Sequence changes in a nanobody against a halobacterial KTSC domain protein

The starting design is a nanobody (VHH) modelled against a KTSC domain-containing protein from Halobacteria, possibly a single domain of it. All structures and effects on binding here are computed estimates, and none has been measured.

Target sequence: MLASVTRTRTPVDSTSLASVGYDPEEETLEIEFHSGGVYRYADVPQSVYQELLSARSHGSYFHENIRGAYDYRRVR

Starting nanobody: QVQLVESGGGMVQPGGSLRLSCAASGFTSDRDYTSWVRRAPGKGPEWVSDISEDGGVIWYADSVKGRFTISRDNAKNTLYLQMNSLKPEDTALYYCARLDIGGGGRSWHWGQGTQVTVSS

Here is the predicted structure of the unmutated complex.
Amino acid sequence: MLASVTRTRTPVDSTSLASVGYDPEEETLEIEFHSGGVYRYADVPQSVYQELLSARSHGSYFHENIRGAYDYRRVR
Amino acid sequence: QVQLVESGGGMVQPGGSLRLSCAASGFTSDRDYTSWVRRAPGKGPEWVSDISEDGGVIWYADSVKGRFTISRDNAKNTLYLQMNSLKPEDTALYYCARLDIGGGGRSWHWGQGTQVTVSS
């Protein structure tokens, strides 16, 4: 059973990020921020998604490892 | 020519407030992250806050959360840092730094910095 992986996001406990989703076939990371924006990051390895989910601070992980490393676009 | 010019630094007592500005010119990229980075005397650089080109992605270092607010005005190509409840530990040279993203490349650009001094 699969929900749409590219459209399914899991809420996270973070001051910056509201929810995170990942499509392993497209290698696409999707992040909703508490600002209300939703962004899709291209060519993100699954390991980076898993590290983001397990990080002590999701916001700091994003700052250190994702921002500036992957092309992105705002989707909402 | 691309340029970042900071302003608004100065001397302030503990508990005071300052607003820093960073005027950007000459940039043509469609995506960026723009940051405030500070360097205290005898210390390496510390990222203070980031904001994305559309203002939708914002980050703060733990040391400044709740006291500092980053914003940008894209009509004026200007980045701001509102600093409240300032402490002596906030004394530093504050730089504006911009990472342009997209178009097959990524490049960092830095301003010259503006001095903030918090002392009795």

Numbering is sequential along each chain, and residues belong to the nanobody unless assigned to the target. CDR2 lies across target Phe33, Tyr39, Phe62 and His63, while CDR1 and CDR3 meet the target's Arg67 to Tyr72 stretch. Framework Trp47 rests on target His63. Arg31, Asp50 and Asp54 form salt bridges with target Asp71, Arg67 and Arg74, respectively. Each candidate is made from, and compared with, the best design so far, called the parent.

Candidate 1 is D50M/G56W. Asp50 pairs with target Arg67 and hydrogen-bonds to target His63, while the Gly56 backbone bonds to target Ser35. Predicted recognition of the target is far poorer than in the parent. No reliable pose emerges. Lost charge pairing or bulk in place of glycine could each be responsible.

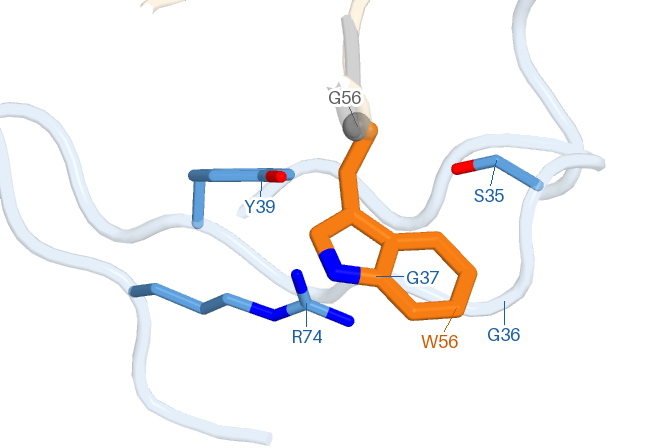
G56W laid onto the parent's pose, with the old residue gray, the new one orange and target Ser35, Gly37, Tyr39 and Arg74 blue. Only one of the repeated predictions is pictured each time, with dashes for its possible hydrogen bonds; the text follows the consensus of the predictions, so the two can differ.

Candidate 2, R31Y, replaces the CDR1 arginine that pairs with target Asp71, lies against target Tyr72 and bonds to its backbone. Expected affinity declines. The placement is uncertain, but a neutral tyrosine cannot keep the salt bridge, which probably matters.

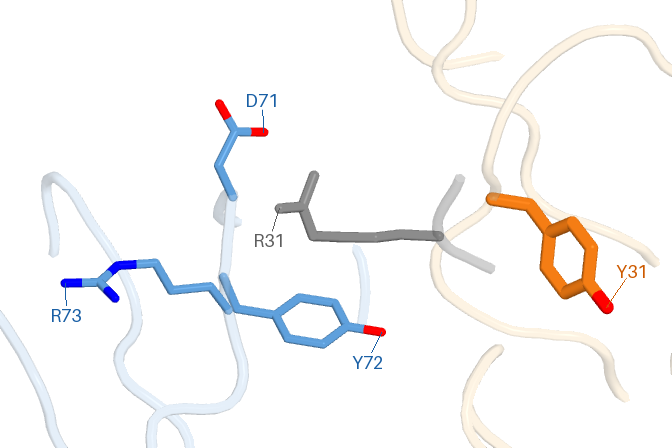
R31Y beside target Asp71, Tyr72 and Arg73.

Candidate 3 is D54W/W59Y, both in CDR2. Asp54 bonds to target Tyr39 and Arg74, and Trp59 covers target Gly59 and His63. The interface is predicted to become much weaker. The geometry is unresolved. Losing the acid beside an arginine is a plausible cause, though the two changes cannot be separated.

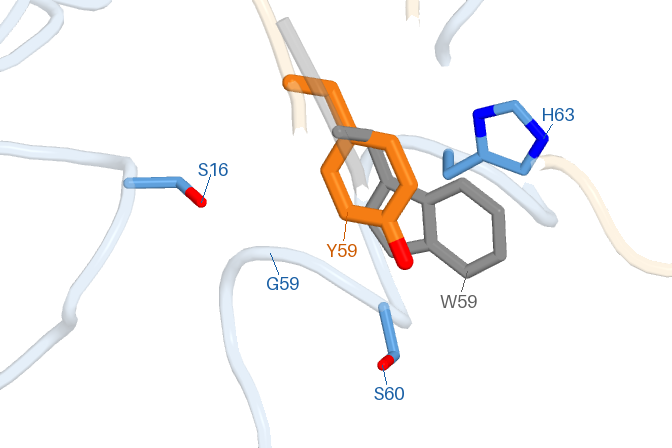
W59Y near target Ser16, Gly59 and His63.

Candidate 4, R106I, changes the CDR3 arginine that hydrogen-bonds to the backbone of target Gly68. Computed binding is far weaker, with no dependable pose. The isoleucine side chain has no hydrogen-bond donor, so CDR3 may lose an anchor on this target loop.

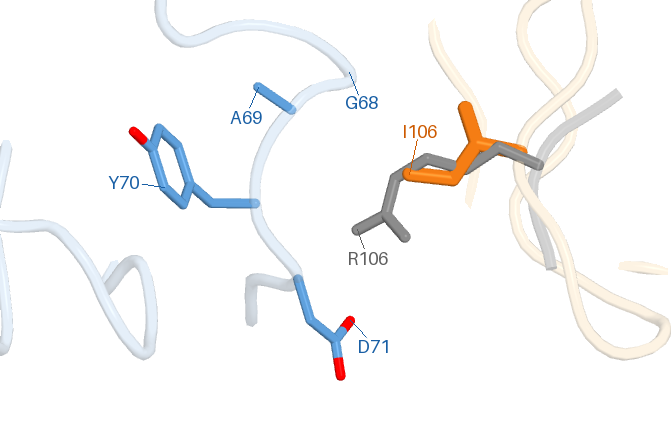
R106I by the target loop from Gly68 to Asp71.

Candidate 5 is E53R/I101L. Glu53 in CDR2 and Ile101 in CDR3 both touch target Tyr72, the glutamate also through a hydrogen bond. Modelled with the target, this variant seems a much weaker binder. Its contacts cannot be trusted. Charge reversal is the more drastic chemistry, but leucine's different branching may also contribute.

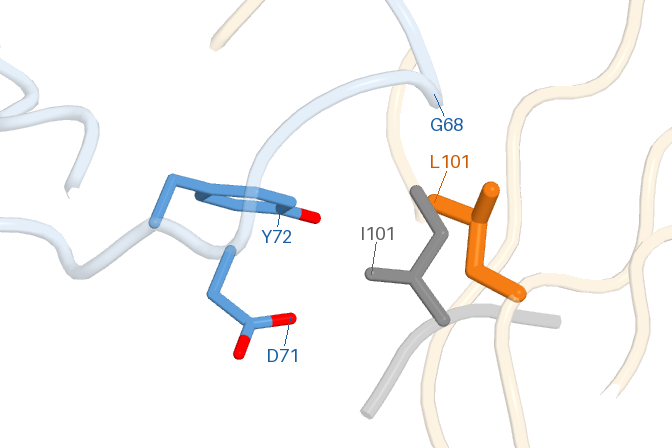
I101L with target Gly68, Asp71 and Tyr72.

Candidate 6, I101R, alters only the isoleucine lying on target Tyr72. The predicted complex weakens greatly and has no settled arrangement. Although target Asp71 is nearby, a long charged chain seems a poor substitute for compact hydrophobic contact with the ring.

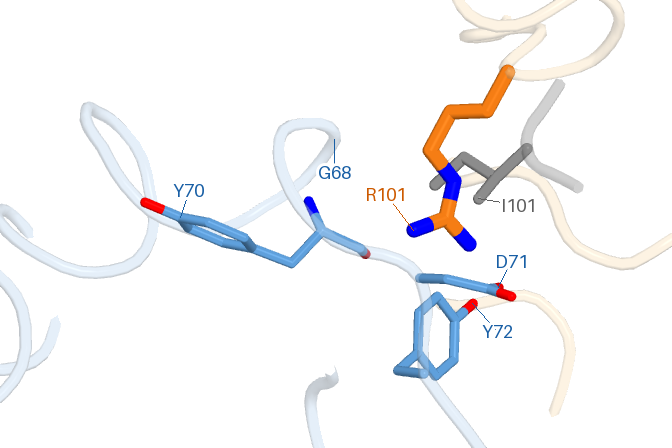
I101R laid onto the parent's pose, near target Asp71 and Tyr72.

Candidate 7 is R31Y/I101V, changing the partner of target Asp71 and shortening the side chain on target Tyr72. Predicted recognition is poorer than in the parent, and the pose is doubtful. The decline resembles that of R31Y alone, so the missing salt bridge could account for it.

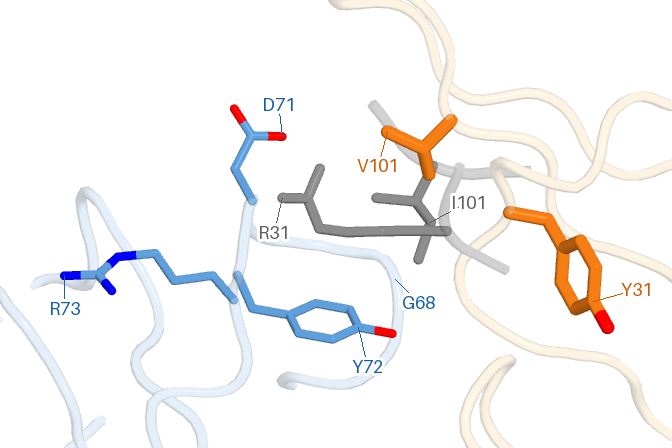
R31Y/I101V around target Gly68, Asp71 and Tyr72.

Candidate 8, G102L, adds a side chain to a CDR3 glycine that only grazes target Asp71. Expected affinity falls steeply. No credible pose results, and so slight a contact does not explain the loss. The loop may need glycine's flexibility or small size.

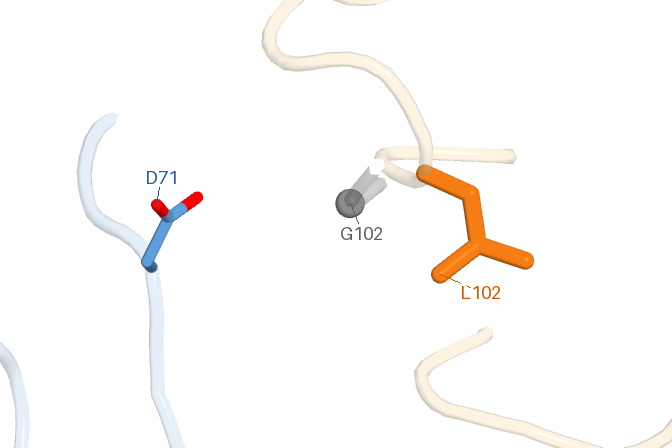
G102L beside target Asp71.

Candidate 9 is D54L/G102M. Asp54 engages target Tyr39 and Arg74, while Gly102 skims target Asp71. The interface is predicted to become far weaker, and its geometry is unclear. Either the lost acid or a constrained CDR3 could be at fault.

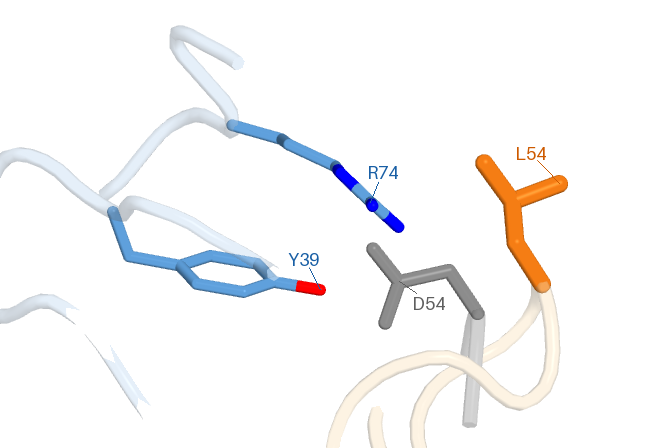
D54L with target Tyr39 and Arg74.

Candidate 10 is G55S/V57I in CDR2. Gly55 has no lasting target contact, and Val57 sits among target Phe33, Tyr39 and Phe62. Computed binding is tighter, and both changes enter the parent. Ser55 stays out of steady contact, while Ile57 keeps the same three rings. Elsewhere, nanobody Ser35 gains a hydrogen bond to target Arg67, and Arg106 settles against target Gly68. Isoleucine's extra carbon may fill the aromatic patch better, though Ser55 could help by shaping the loop.

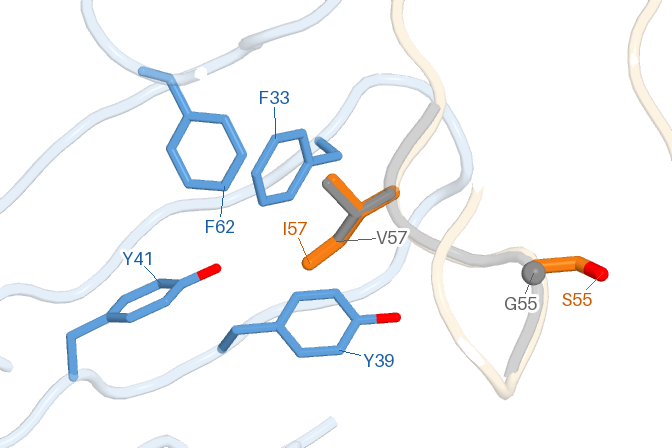
G55S/V57I with target Phe33, Tyr39, Tyr41 and Phe62.

Candidate 11, L99Y, changes a CDR3 leucine that now only brushes target Gly68. In the model it seems a far weaker binder. There is no firm pose to explain this, but a rigid ring may crowd the base of the loop.

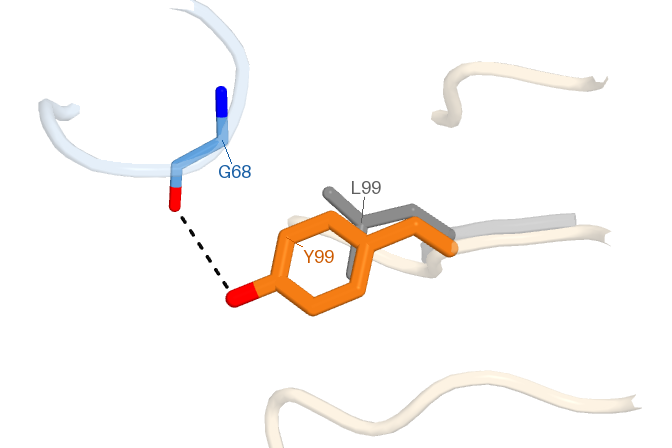
L99Y near target Gly68.

Candidate 12 is D50N/G56L. Asp50 holds target His63 and Arg67, and the Gly56 backbone meets target Ser35. With these changes the predicted complex weakens sharply and cannot be placed reliably. Asparagine keeps the size but drops the charge, while leucine adds bulk, and either could be costly.

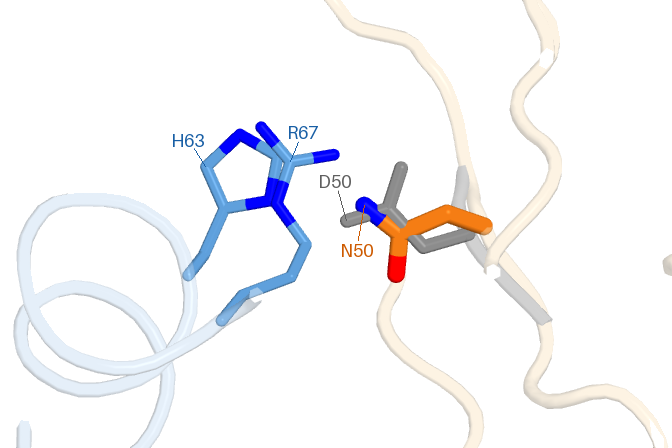
D50N laid onto the parent's pose, by target His63 and Arg67.

Candidate 13, S52N, lengthens a CDR2 serine that scarcely reaches target Tyr39. Predicted recognition improves, and the change is carried forward. Asn52 hydrogen-bonds to that tyrosine, probably thanks to its longer reach. Asp54 shifts its packing from target Tyr39 to target Arg74, and Ile58 comes to rest on target Ser35.

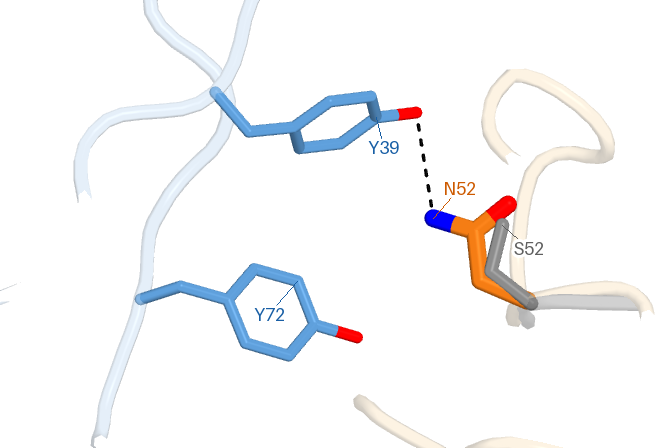
S52N with target Tyr39 and Tyr72.

Candidate 14, D50Q, changes only the aspartate bonded to target His63 and Arg67. Expected affinity drops far below the parent's, with no trustworthy pose. Glutamine can hydrogen-bond but is neutral, like the methionine and asparagine tried here, suggesting that the site needs a short, negatively charged side chain.

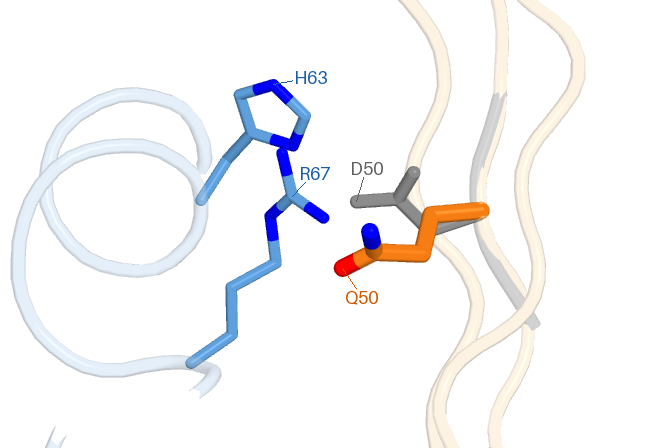
D50Q laid onto the parent's pose, beside target His63 and Arg67.

Candidate 15, W59L, replaces the tryptophan that lies over target Gly59 and His63 and now bonds to that glycine's backbone. The interface is predicted to become stronger, making this the new parent. Leu59 gives up the hydrogen bond but touches target Phe33, Phe62 and His63. Trp47 gains a hydrogen bond to target His63, and Gly56 a backbone bond to target Gly37. The smaller side chain seems to fit the aromatic patch and let CDR2 seat more closely.

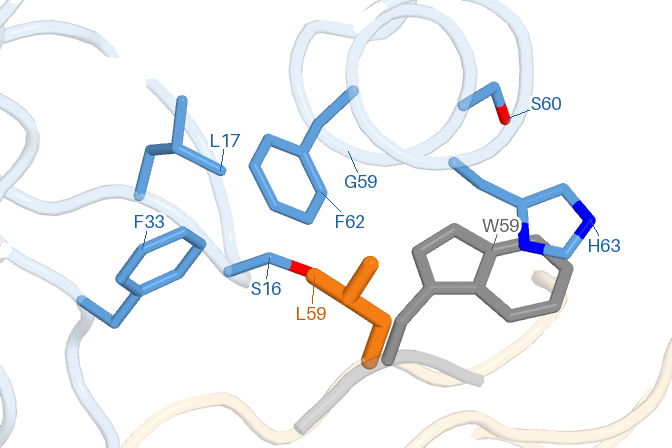
W59L among target Phe33, Gly59, Phe62 and His63.

Candidate 16, Y33V, shrinks the CDR1 tyrosine that bonds to target Tyr41 and contacts target Phe62, Arg67 and Tyr72. Computed binding is weaker. Val33 makes only glancing contact with target Arg67, and nanobody Ser35 loses its bond to that arginine. Valine is presumably too short to span these residues, and it lacks the hydroxyl.

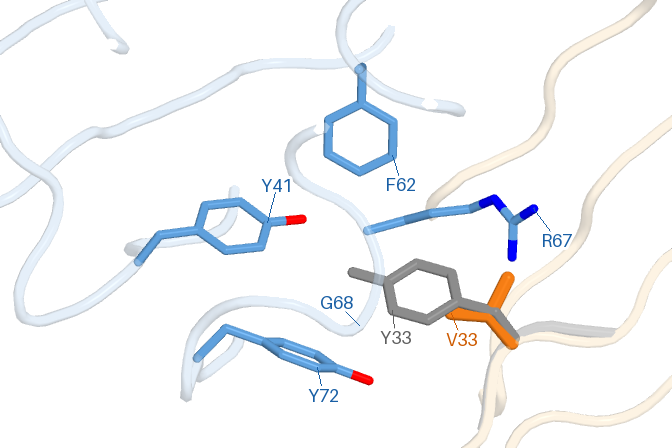
Y33V with target Tyr41, Phe62, Arg67 and Tyr72.

Candidate 17 is I57W/R106Y. Ile57 nestles against target Phe33, Tyr39 and Phe62, and Arg106 touches and bonds to target Gly68. The modelled variant seems a much weaker binder, with no clear pose. Tryptophan may overfill the patch, or tyrosine may fail to replace the arginine's backbone bond.

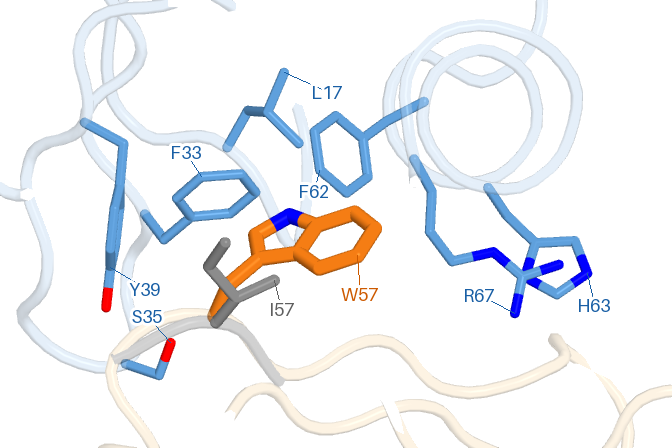
I57W laid onto the parent's pose, among target Phe33, Tyr39 and Phe62.

Candidate 18 is G56W alone, at the glycine whose backbone bonds to target Ser35 and Gly37. The predicted complex weakens greatly. Trp56 keeps the first bond and spreads over target Ser35, Gly36, Gly37, Tyr39 and Arg74, but the bond to target Gly37 disappears. Also lost are the Ile58 backbone bond to target Ser35, the packing of Asp54 on target Arg74, and the bond from nanobody Ser35 to target Arg67. The ring probably wedges CDR2 out of position, costing more than its added contact returns.

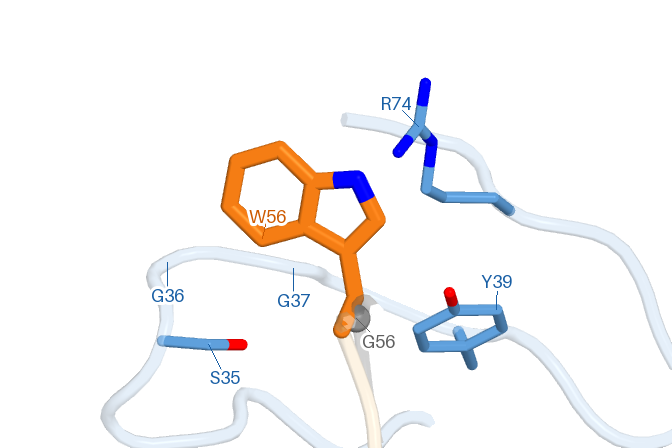
G56W with target Ser35, Gly36, Gly37, Tyr39 and Arg74.

Candidate 19, I57D, puts an acid where isoleucine meets target Phe33, Tyr39 and Phe62. Predicted recognition is far poorer than in the parent. No convincing pose is found, and the likely cost is burying an unpaired charge among aromatic rings.

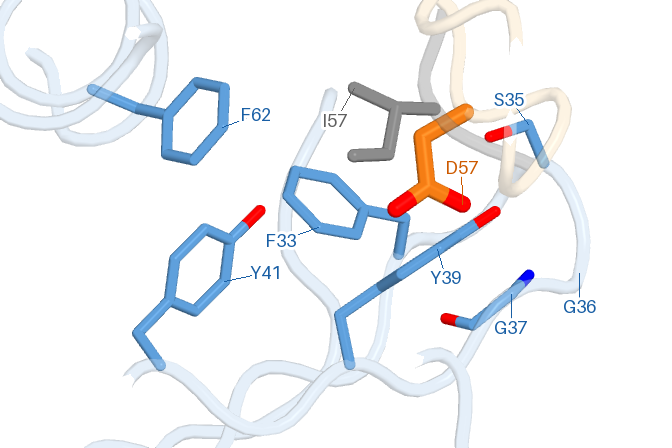
I57D laid onto the parent's pose, near target Phe33, Tyr39 and Phe62.

The best design overall is candidate 15, carrying S52N/G55S/V57I/W59L. It is predicted to bind far better than the start, with moderate confidence in the modelled interface.

Final nanobody: QVQLVESGGGMVQPGGSLRLSCAASGFTSDRDYTSWVRRAPGKGPEWVSDINEDSGIILYADSVKGRFTISRDNAKNTLYLQMNSLKPEDTALYYCARLDIGGGGRSWHWGQGTQVTVSS

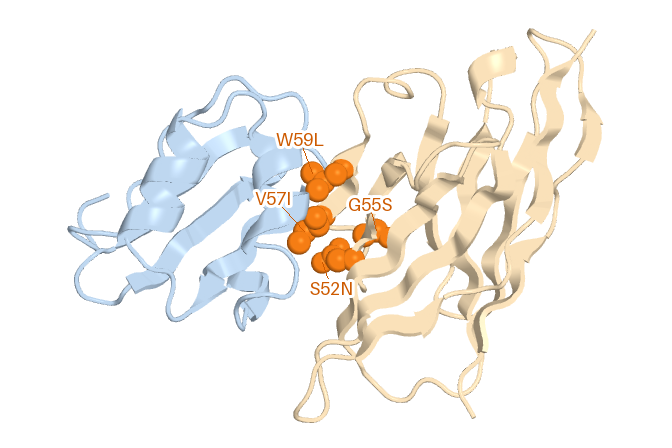
The whole final complex, target pale blue and nanobody pale orange, with the S52N/G55S/V57I/W59L side chains as orange spheres.

The predictions favor a binder that fits CDR2 closely against target Phe33, Tyr39 and Phe62, using medium aliphatic side chains at positions 57 and 59 and a hydrogen-bonding amide at 52. Around this core they favor matched charges: Asp50 for target Arg67, Arg31 for target Asp71 and probably Asp54 for target Arg74, although position 54 changes only alongside others. The target's Arg67 to Tyr72 stretch appears best served by a large aromatic at 33, a compact hydrophobic residue at 101 and an arginine at 106 that reaches its backbone.

The predictions disfavor neutralizing position 50, putting an acid at 57 or an arginine at 101, and adding bulk at Gly56, Leu99 or Gly102. A larger side chain may touch more of this target, but the models prefer a close fit that preserves the CDR2 backbone hydrogen bonds.